Biochemist: The target is Lon protease from Bacteroidota, possibly just one domain of it: MKANLAMTGEITLRGKVLPVGGIKEKILAAKRAGIKELILCAANRKDIDEINPEYLQGLAFHYVEDIREVIDLALLNEKVSNPIF

The starting binder is a nanobody: QVQLQESGGGLVQAGSSLRLACAATGSPISNYITGWYRQAPGKQRGMVAIIFINGNTNYADSVKGRFTISRDNAKNTVYLQMNSLKPEDTATYYCHALLLEPGPGFYLPHLYWGQGTQVTVSS

Modelled complex:
């Protein structure tokens, strides 16, 4: 399995990342897919804070407001995931 | 997956213009959020300009009004027109493409980079 980083959120025409619903379901889907890091809209932090920590085990969360932050995280993730770095 | 090749860099005097091109192969560039980042020696890569799938653009404050990003889907190429160049614009310029692959309830970001083209602006 090669996928390590996933994201949720709605991307606007100006590159903003907006919050979405169904956060618990999305977490479970990400865990089932073997994702270790999940990018969410900053406004969805409150949804994560309300979830039983047992469901969050094995995941790291990144909170963003803009697609530029997604690009930065994806660049960092590629360097960590590629053993030649 | 897409492969990216930058061109158009060089050594120019302050106040000059350059046009960078990012030619894409292997996939239509129109499917990607694309843009330019730059990296000066000893610095992290920093955003310069982004063009979204719908054609909307975003720029770093330091280049607004001087740089213009554009996309030619027929040539599968993204351009960066750089006017009124300053010594602080000296950097290696990298083209990037971001694909958000749909998954079950989330997206998988795939980020592709070119090898870079050097821009040096002398005073």

Numbering is sequential along each chain, with no antibody scheme. Where does the nanobody sit?

Structural biologist: Its CDR3 lies along the target's L5–M7 strand, between helical stretches bearing A29, A30 and A33 on one hand and I67 to L75 on the other. CDR2 reaches the target's L13, R14 and G15, while the framework meets R68, I71, D72 and L75. All structures and binding outcomes here are computational predictions, and none has been measured.

Biochemist: What does Y107D do in the binder's CDR3?

Structural biologist: It is predicted to impair binding. Both tyrosine and aspartate make a backbone-to-backbone hydrogen bond with the target's M7, so the contacts don't explain the loss. A charge may be unwelcome beside that methionine.

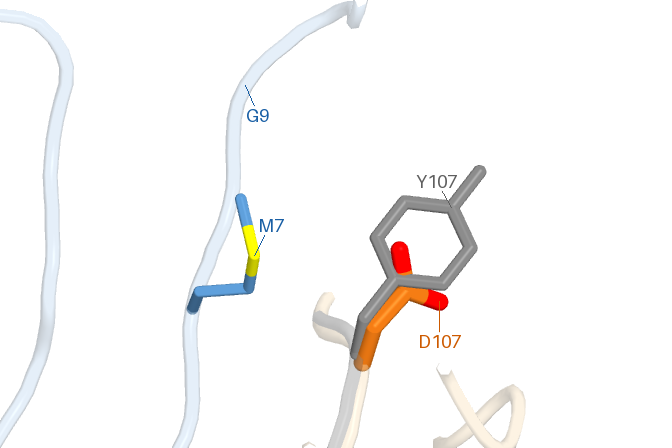
Y107D beside target M7 and G9, with the old side chain gray, the new one orange and target residues blue. Throughout, dashed lines are the polar contacts of just the one model drawn; the description keeps to bonds found in a majority of the models.

Biochemist: And Y107F, together with I33M in CDR1?

Structural biologist: That variant is level with the start by the score. F107 keeps the backbone bond to M7, and M33 touches the target's I71 as well as I67, which I33 already reached. The tyrosine hydroxyl looks dispensable, but neither substitution is kept.

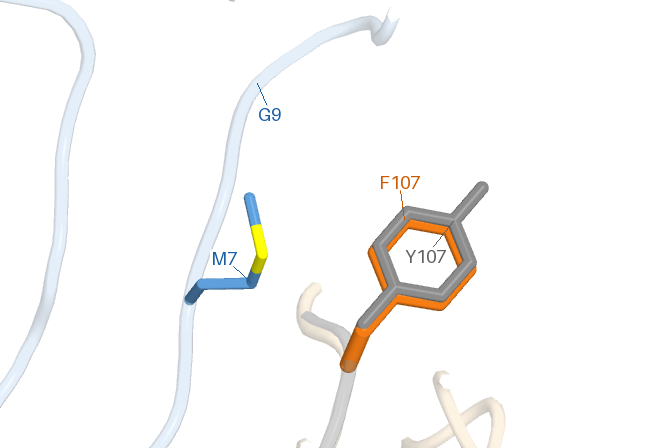
Y107F with target M7 and G9.

Biochemist: How about F106V and P109M, both in CDR3?

Structural biologist: They are predicted to destabilize the complex severely. The binder's F106 nestles among the target's A6, A29, A30, A33 and I35, whereas valine reaches only A6. M109 adds M7, I39 and V70 to proline's contacts with L5 and A6, and neighboring contacts shift. An underfilled pocket is a plausible cause, though losing proline's rigidity could also matter.

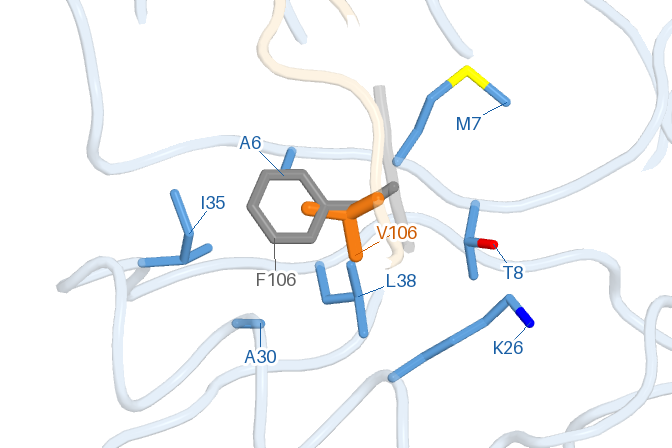
F106V among target residues including A6, A30 and I35.

Biochemist: What about L111E, late in CDR3?

Structural biologist: It is expected to hurt. Leucine rests against the target's I71, A74 and L75. Glutamate still touches I71 and A74 and forms a hydrogen bond to the backbone of L75, but that probably fails to pay for putting a charge on a greasy helix face.

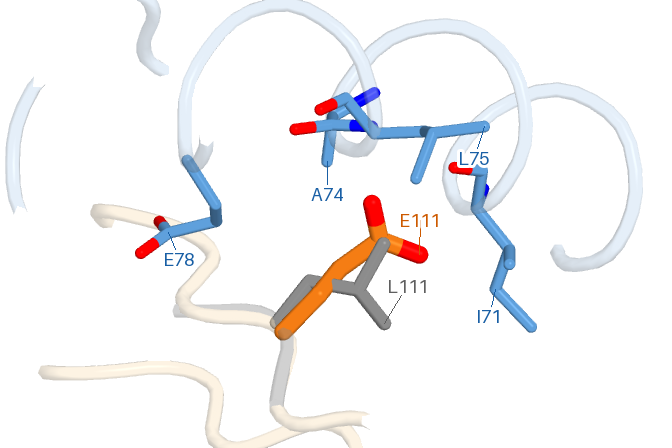
L111E with target I71, A74, L75 and E78.

Biochemist: Does P104S in the same loop change anything?

Structural biologist: Predicted binding is essentially unchanged. Proline and serine both just graze the target's A29, so there is little interface to lose. The starting design remains the running best.

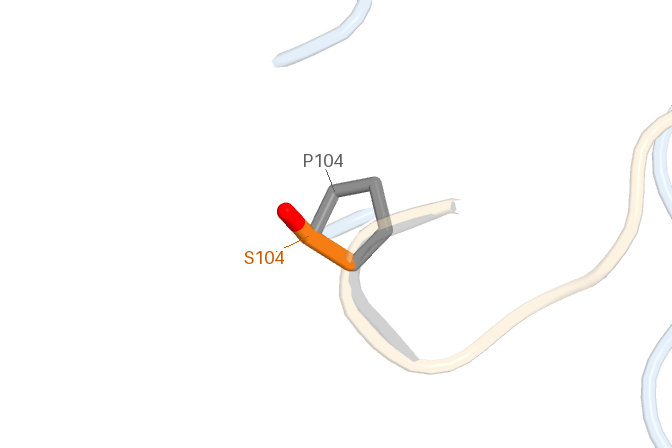
P104S, with no target residue close enough to be drawn.

Biochemist: Suppose CDR3 takes G105P and L108D together.

Structural biologist: The variant is inferior by the score. P105 presses against the target's K26 and A29, where glycine only skimmed T8 and K26. D108, however, gives up leucine's contacts with A3 and A6 and merely brushes L5. The binder's F106 also trades A33 for M7, K26 and L38. Either the lost nonpolar contact or a reshaped loop could be responsible.

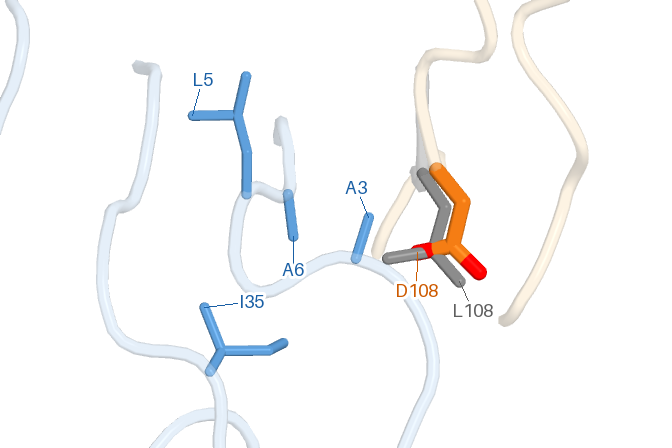
L108D with target A3, L5, A6 and I35.

Biochemist: What happens with N56F in CDR2 plus Y107I?

Structural biologist: The pair is predicted to improve binding, and it becomes the running best. N56 had a hydrogen bond to the backbone of the target's L13; phenylalanine instead lies against L13 and R14. I107 retains the backbone bond to M7 and adds side-chain packing there, while the binder's L100 loses touch with M7. Both substitutions plausibly bury more nonpolar surface, but this variant cannot divide the credit.

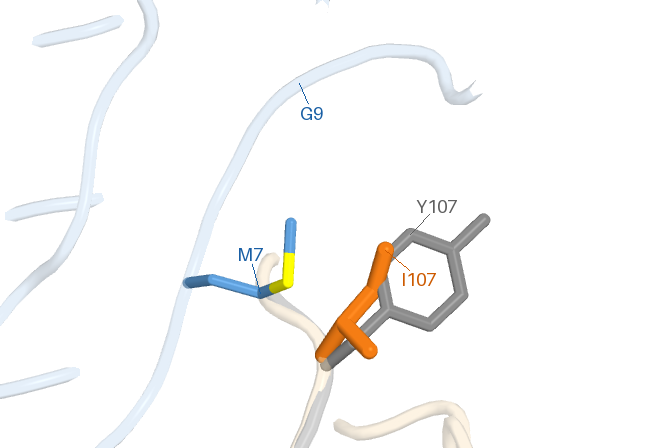
Y107I with target M7 and G9.

Biochemist: On that background, what does L98H do in CDR3?

Structural biologist: It is expected to hurt badly. In the running best, L98 spans the target's I67 and I71. Histidine keeps only I71, and the binder's L111 loses its own contact with that residue. A polar ring seems a poor fit for this aliphatic cluster.

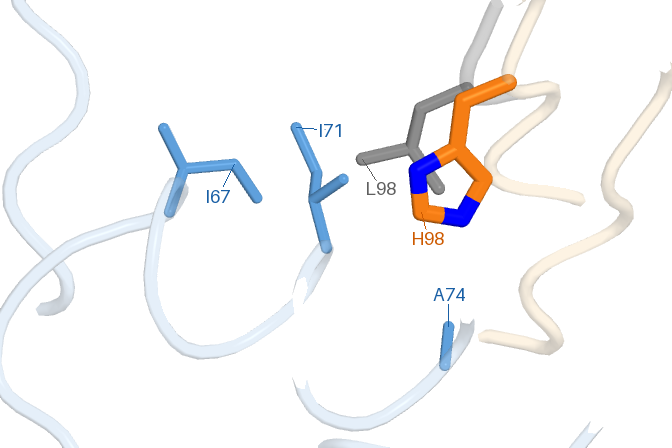
L98H with target I67, I71 and A74.

Biochemist: And the neighboring substitutions P104T and G105L?

Structural biologist: Together they are predicted to impair binding. T104 loses proline's glancing contact with the target's A29, and L105 only skims T8, K26 and A29. The binder's F106 swaps A33 for K26 and L38, while L111 loses L75 and L100 gains I67. I suspect the loop sits less well, though either substitution could cause that.

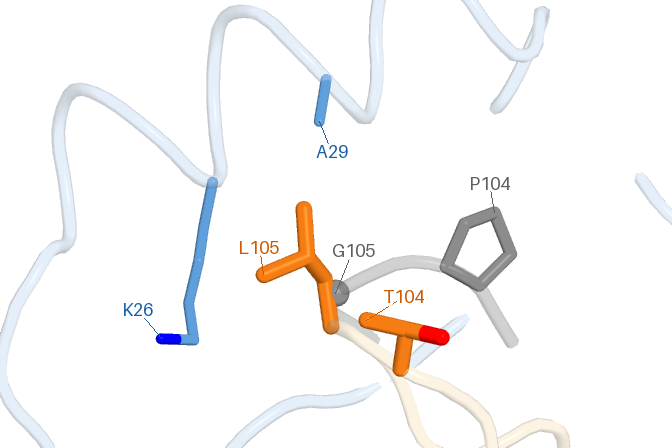
G105L and P104T with target K26 and A29.

Biochemist: What if N54I in CDR2 comes with P104H?

Structural biologist: That ranks as inferior to the running best by the score. Isoleucine touches the target's L13 just as asparagine did, and H104 has no consistent partner where proline grazed A29. Again the binder's L100 gains I67, and F106 leaves A33 for K26 and L38. That shift may matter, but I can't assign it to one substitution.

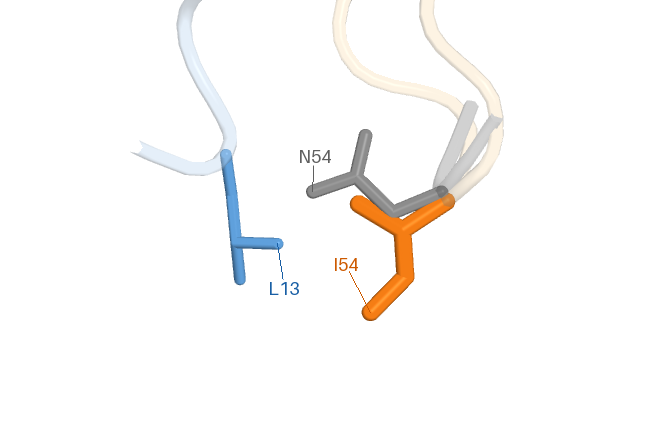
N54I beside target L13.

Biochemist: F52Y adds just a hydroxyl in CDR2. How does it fare?

Structural biologist: It is predicted to stabilize the complex, and it is carried forward in the running best. Tyrosine preserves phenylalanine's packing against the target's R14, G15 and I67 and adds a hydrogen bond to the R14 backbone. The binder's L100 also gains I67, and P109 gains V70. The likely advantage is a polar bond made without sacrificing the ring's contacts.

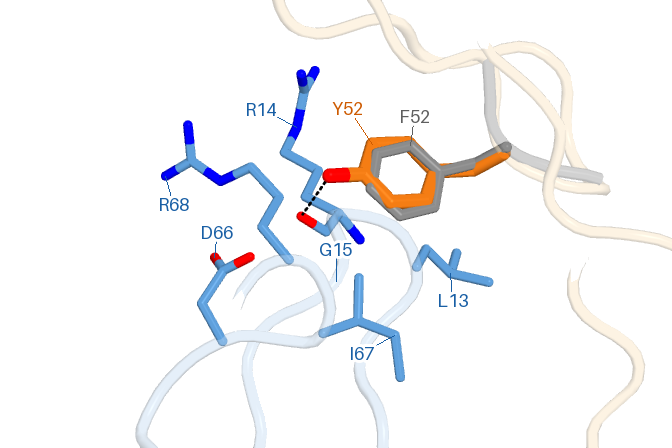
F52Y among target residues including R14, G15 and I67.

Biochemist: Back in CDR3, what about P104G with F106P?

Structural biologist: By the score, that variant is far inferior. P106 still touches the target's A6, A29 and A30 but misses A33 and I35, and G104 no longer brushes A29. The binder also loses the Y52 hydrogen bond and the contacts just gained by L100 and P109. Proline probably underfills the pocket, although both substitutions also alter the loop's flexibility.

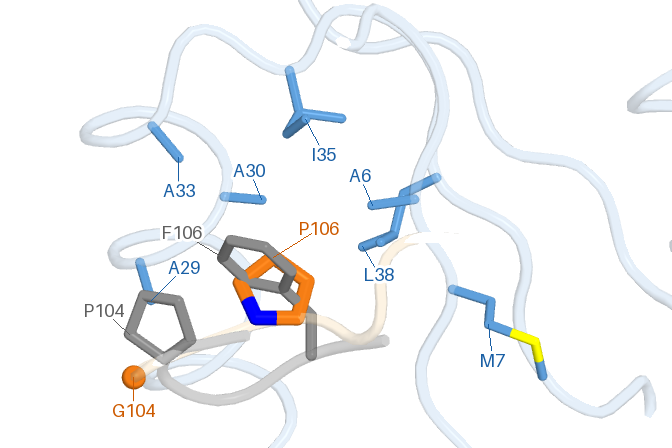
F106P and P104G among target residues including A6, A29, A30, A33 and I35.

Biochemist: What does I107S do by itself?

Structural biologist: It is expected to hurt. Serine keeps the backbone bond to the target's M7 but loses isoleucine's packing there. The binder's L100 switches from I67 to M7, and P109 loses V70. Taken with the aspartate result, this suggests that position 107 prefers a substantial, largely nonpolar side chain.

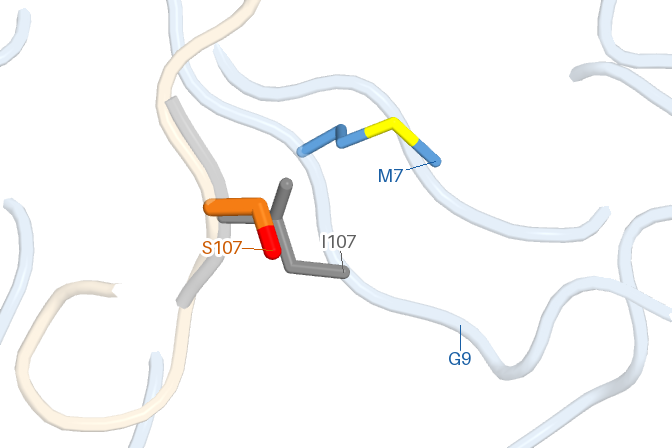
I107S with target M7 and G9.

Biochemist: And F106D alone?

Structural biologist: It is predicted to impair binding sharply. Aspartate abandons all of phenylalanine's partners, turning instead to the target's T8 and K26, with hydrogen bonds to T8 and the G9 backbone. Those evidently don't replace a filled hydrophobic pocket. This variant isolates position 106, and it supports the same reading of the valine and proline results.

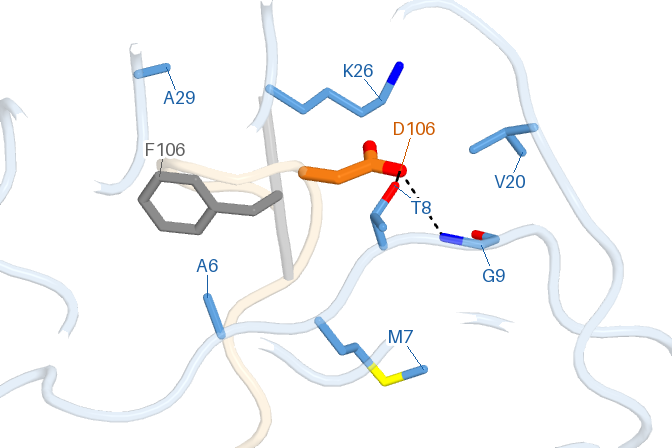
F106D among target residues including T8, G9 and K26.

Biochemist: What comes of reverting with Y52F while introducing I107P?

Structural biologist: The pair is predicted to destabilize the complex greatly. No reliable binding arrangement emerges, so I can't describe new contacts. Phenylalanine lacks the hydroxyl for bonding to the target's R14, but an earlier running best accommodated it. That points to P107: proline has no backbone NH and restricts the chain, which could disrupt the pairing with the target's M7.

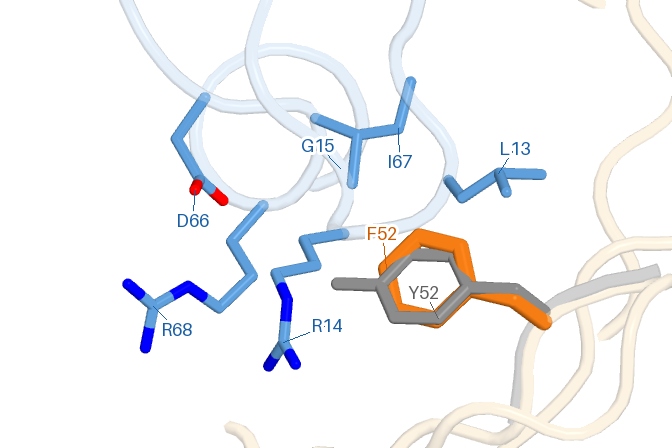
Y52F among target residues including R14, G15 and I67.

Biochemist: How does G105L fare without a change at 104?

Structural biologist: It is inferior by the score. Leucine only brushes the target's T8, K26 and A29, little more than glycine does. The binder's F106 again exchanges A33 for K26 and L38, while L108 loses A3 and L111 loses L75. Since the proline variant shifted F106 too, glycine may permit the loop shape that seats that ring.

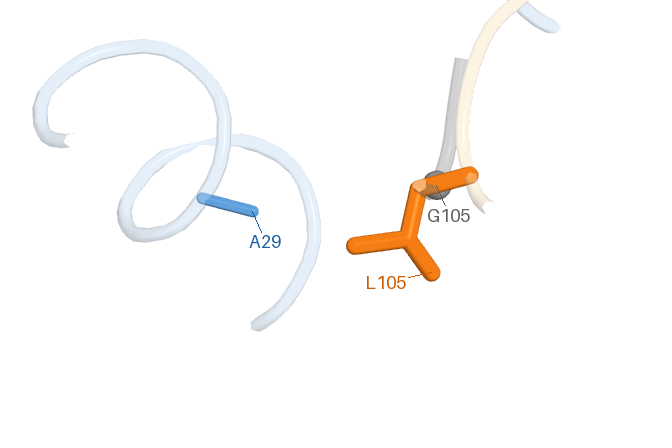
G105L near target A29.

Biochemist: What about N58Y in CDR2 with L100T in CDR3?

Structural biologist: They are expected to hurt a great deal. Y58 lies against the target's R68 and hydrogen-bonds to it, where asparagine hardly reached. But T100 loses leucine's contact with I67 and only grazes I11, and the binder's L108 loses A3. Shrinking a hydrophobic side chain is the likelier cause, though neither substitution appears alone.

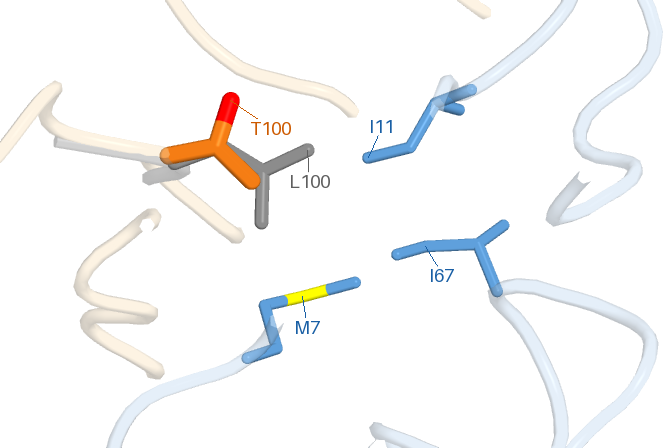
L100T with target M7, I11 and I67.

Biochemist: Which design comes out best overall?

Structural biologist: The one carrying F52Y, N56F and Y107I. It is far superior to the start by the score, and its interface is predicted with confidence. Its sequence is: QVQLQESGGGLVQAGSSLRLACAATGSPISNYITGWYRQAPGKQRGMVAIIYINGFTNYADSVKGRFTISRDNAKNTVYLQMNSLKPEDTATYYCHALLLEPGPGFILPHLYWGQGTQVTVSS

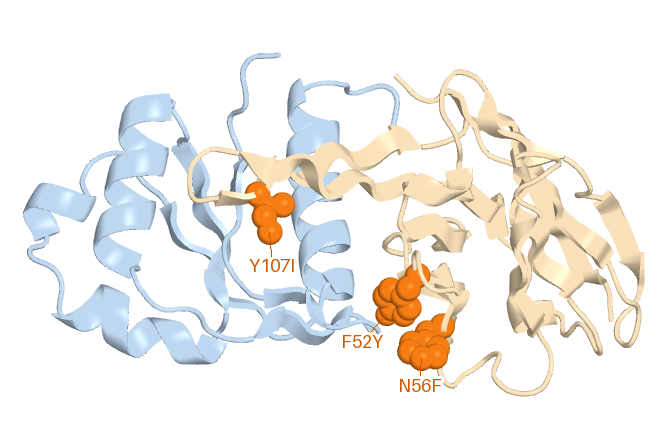
The whole final complex, with the target pale blue, the binder pale orange and side chains that differ from the start as orange spheres.

Biochemist: So what does this target want from a binder?

Structural biologist: The predictions favor a largely hydrophobic CDR3. It should place a large nonpolar ring at 106, among the target's A6, A29, A30, A33 and I35, with glycine before it. Position 107 should pair its backbone with M7 and offer a nonpolar side chain such as isoleucine. Leucines at 98 and 111 suit the helix face running from I67 to L75. L100, L108 and P109 also look worth keeping, though they change only in paired substitutions.

In CDR2, the predictions favor tyrosine at 52 for packing plus a bond to the target's R14 backbone and, less certainly, phenylalanine at 56 against L13 and R14. The framework's Y37, R45, M47 and W113 add contacts around the target's R68, I71, D72 and L75, but no variant probes them.

The things to avoid are small side chains at 106, bulk at 105, probably proline at 107, and charged or small polar residues at the hydrophobic positions. A new hydrogen bond is predicted to help when the packing survives, as with Y52, but not when it comes at the expense of nonpolar contact.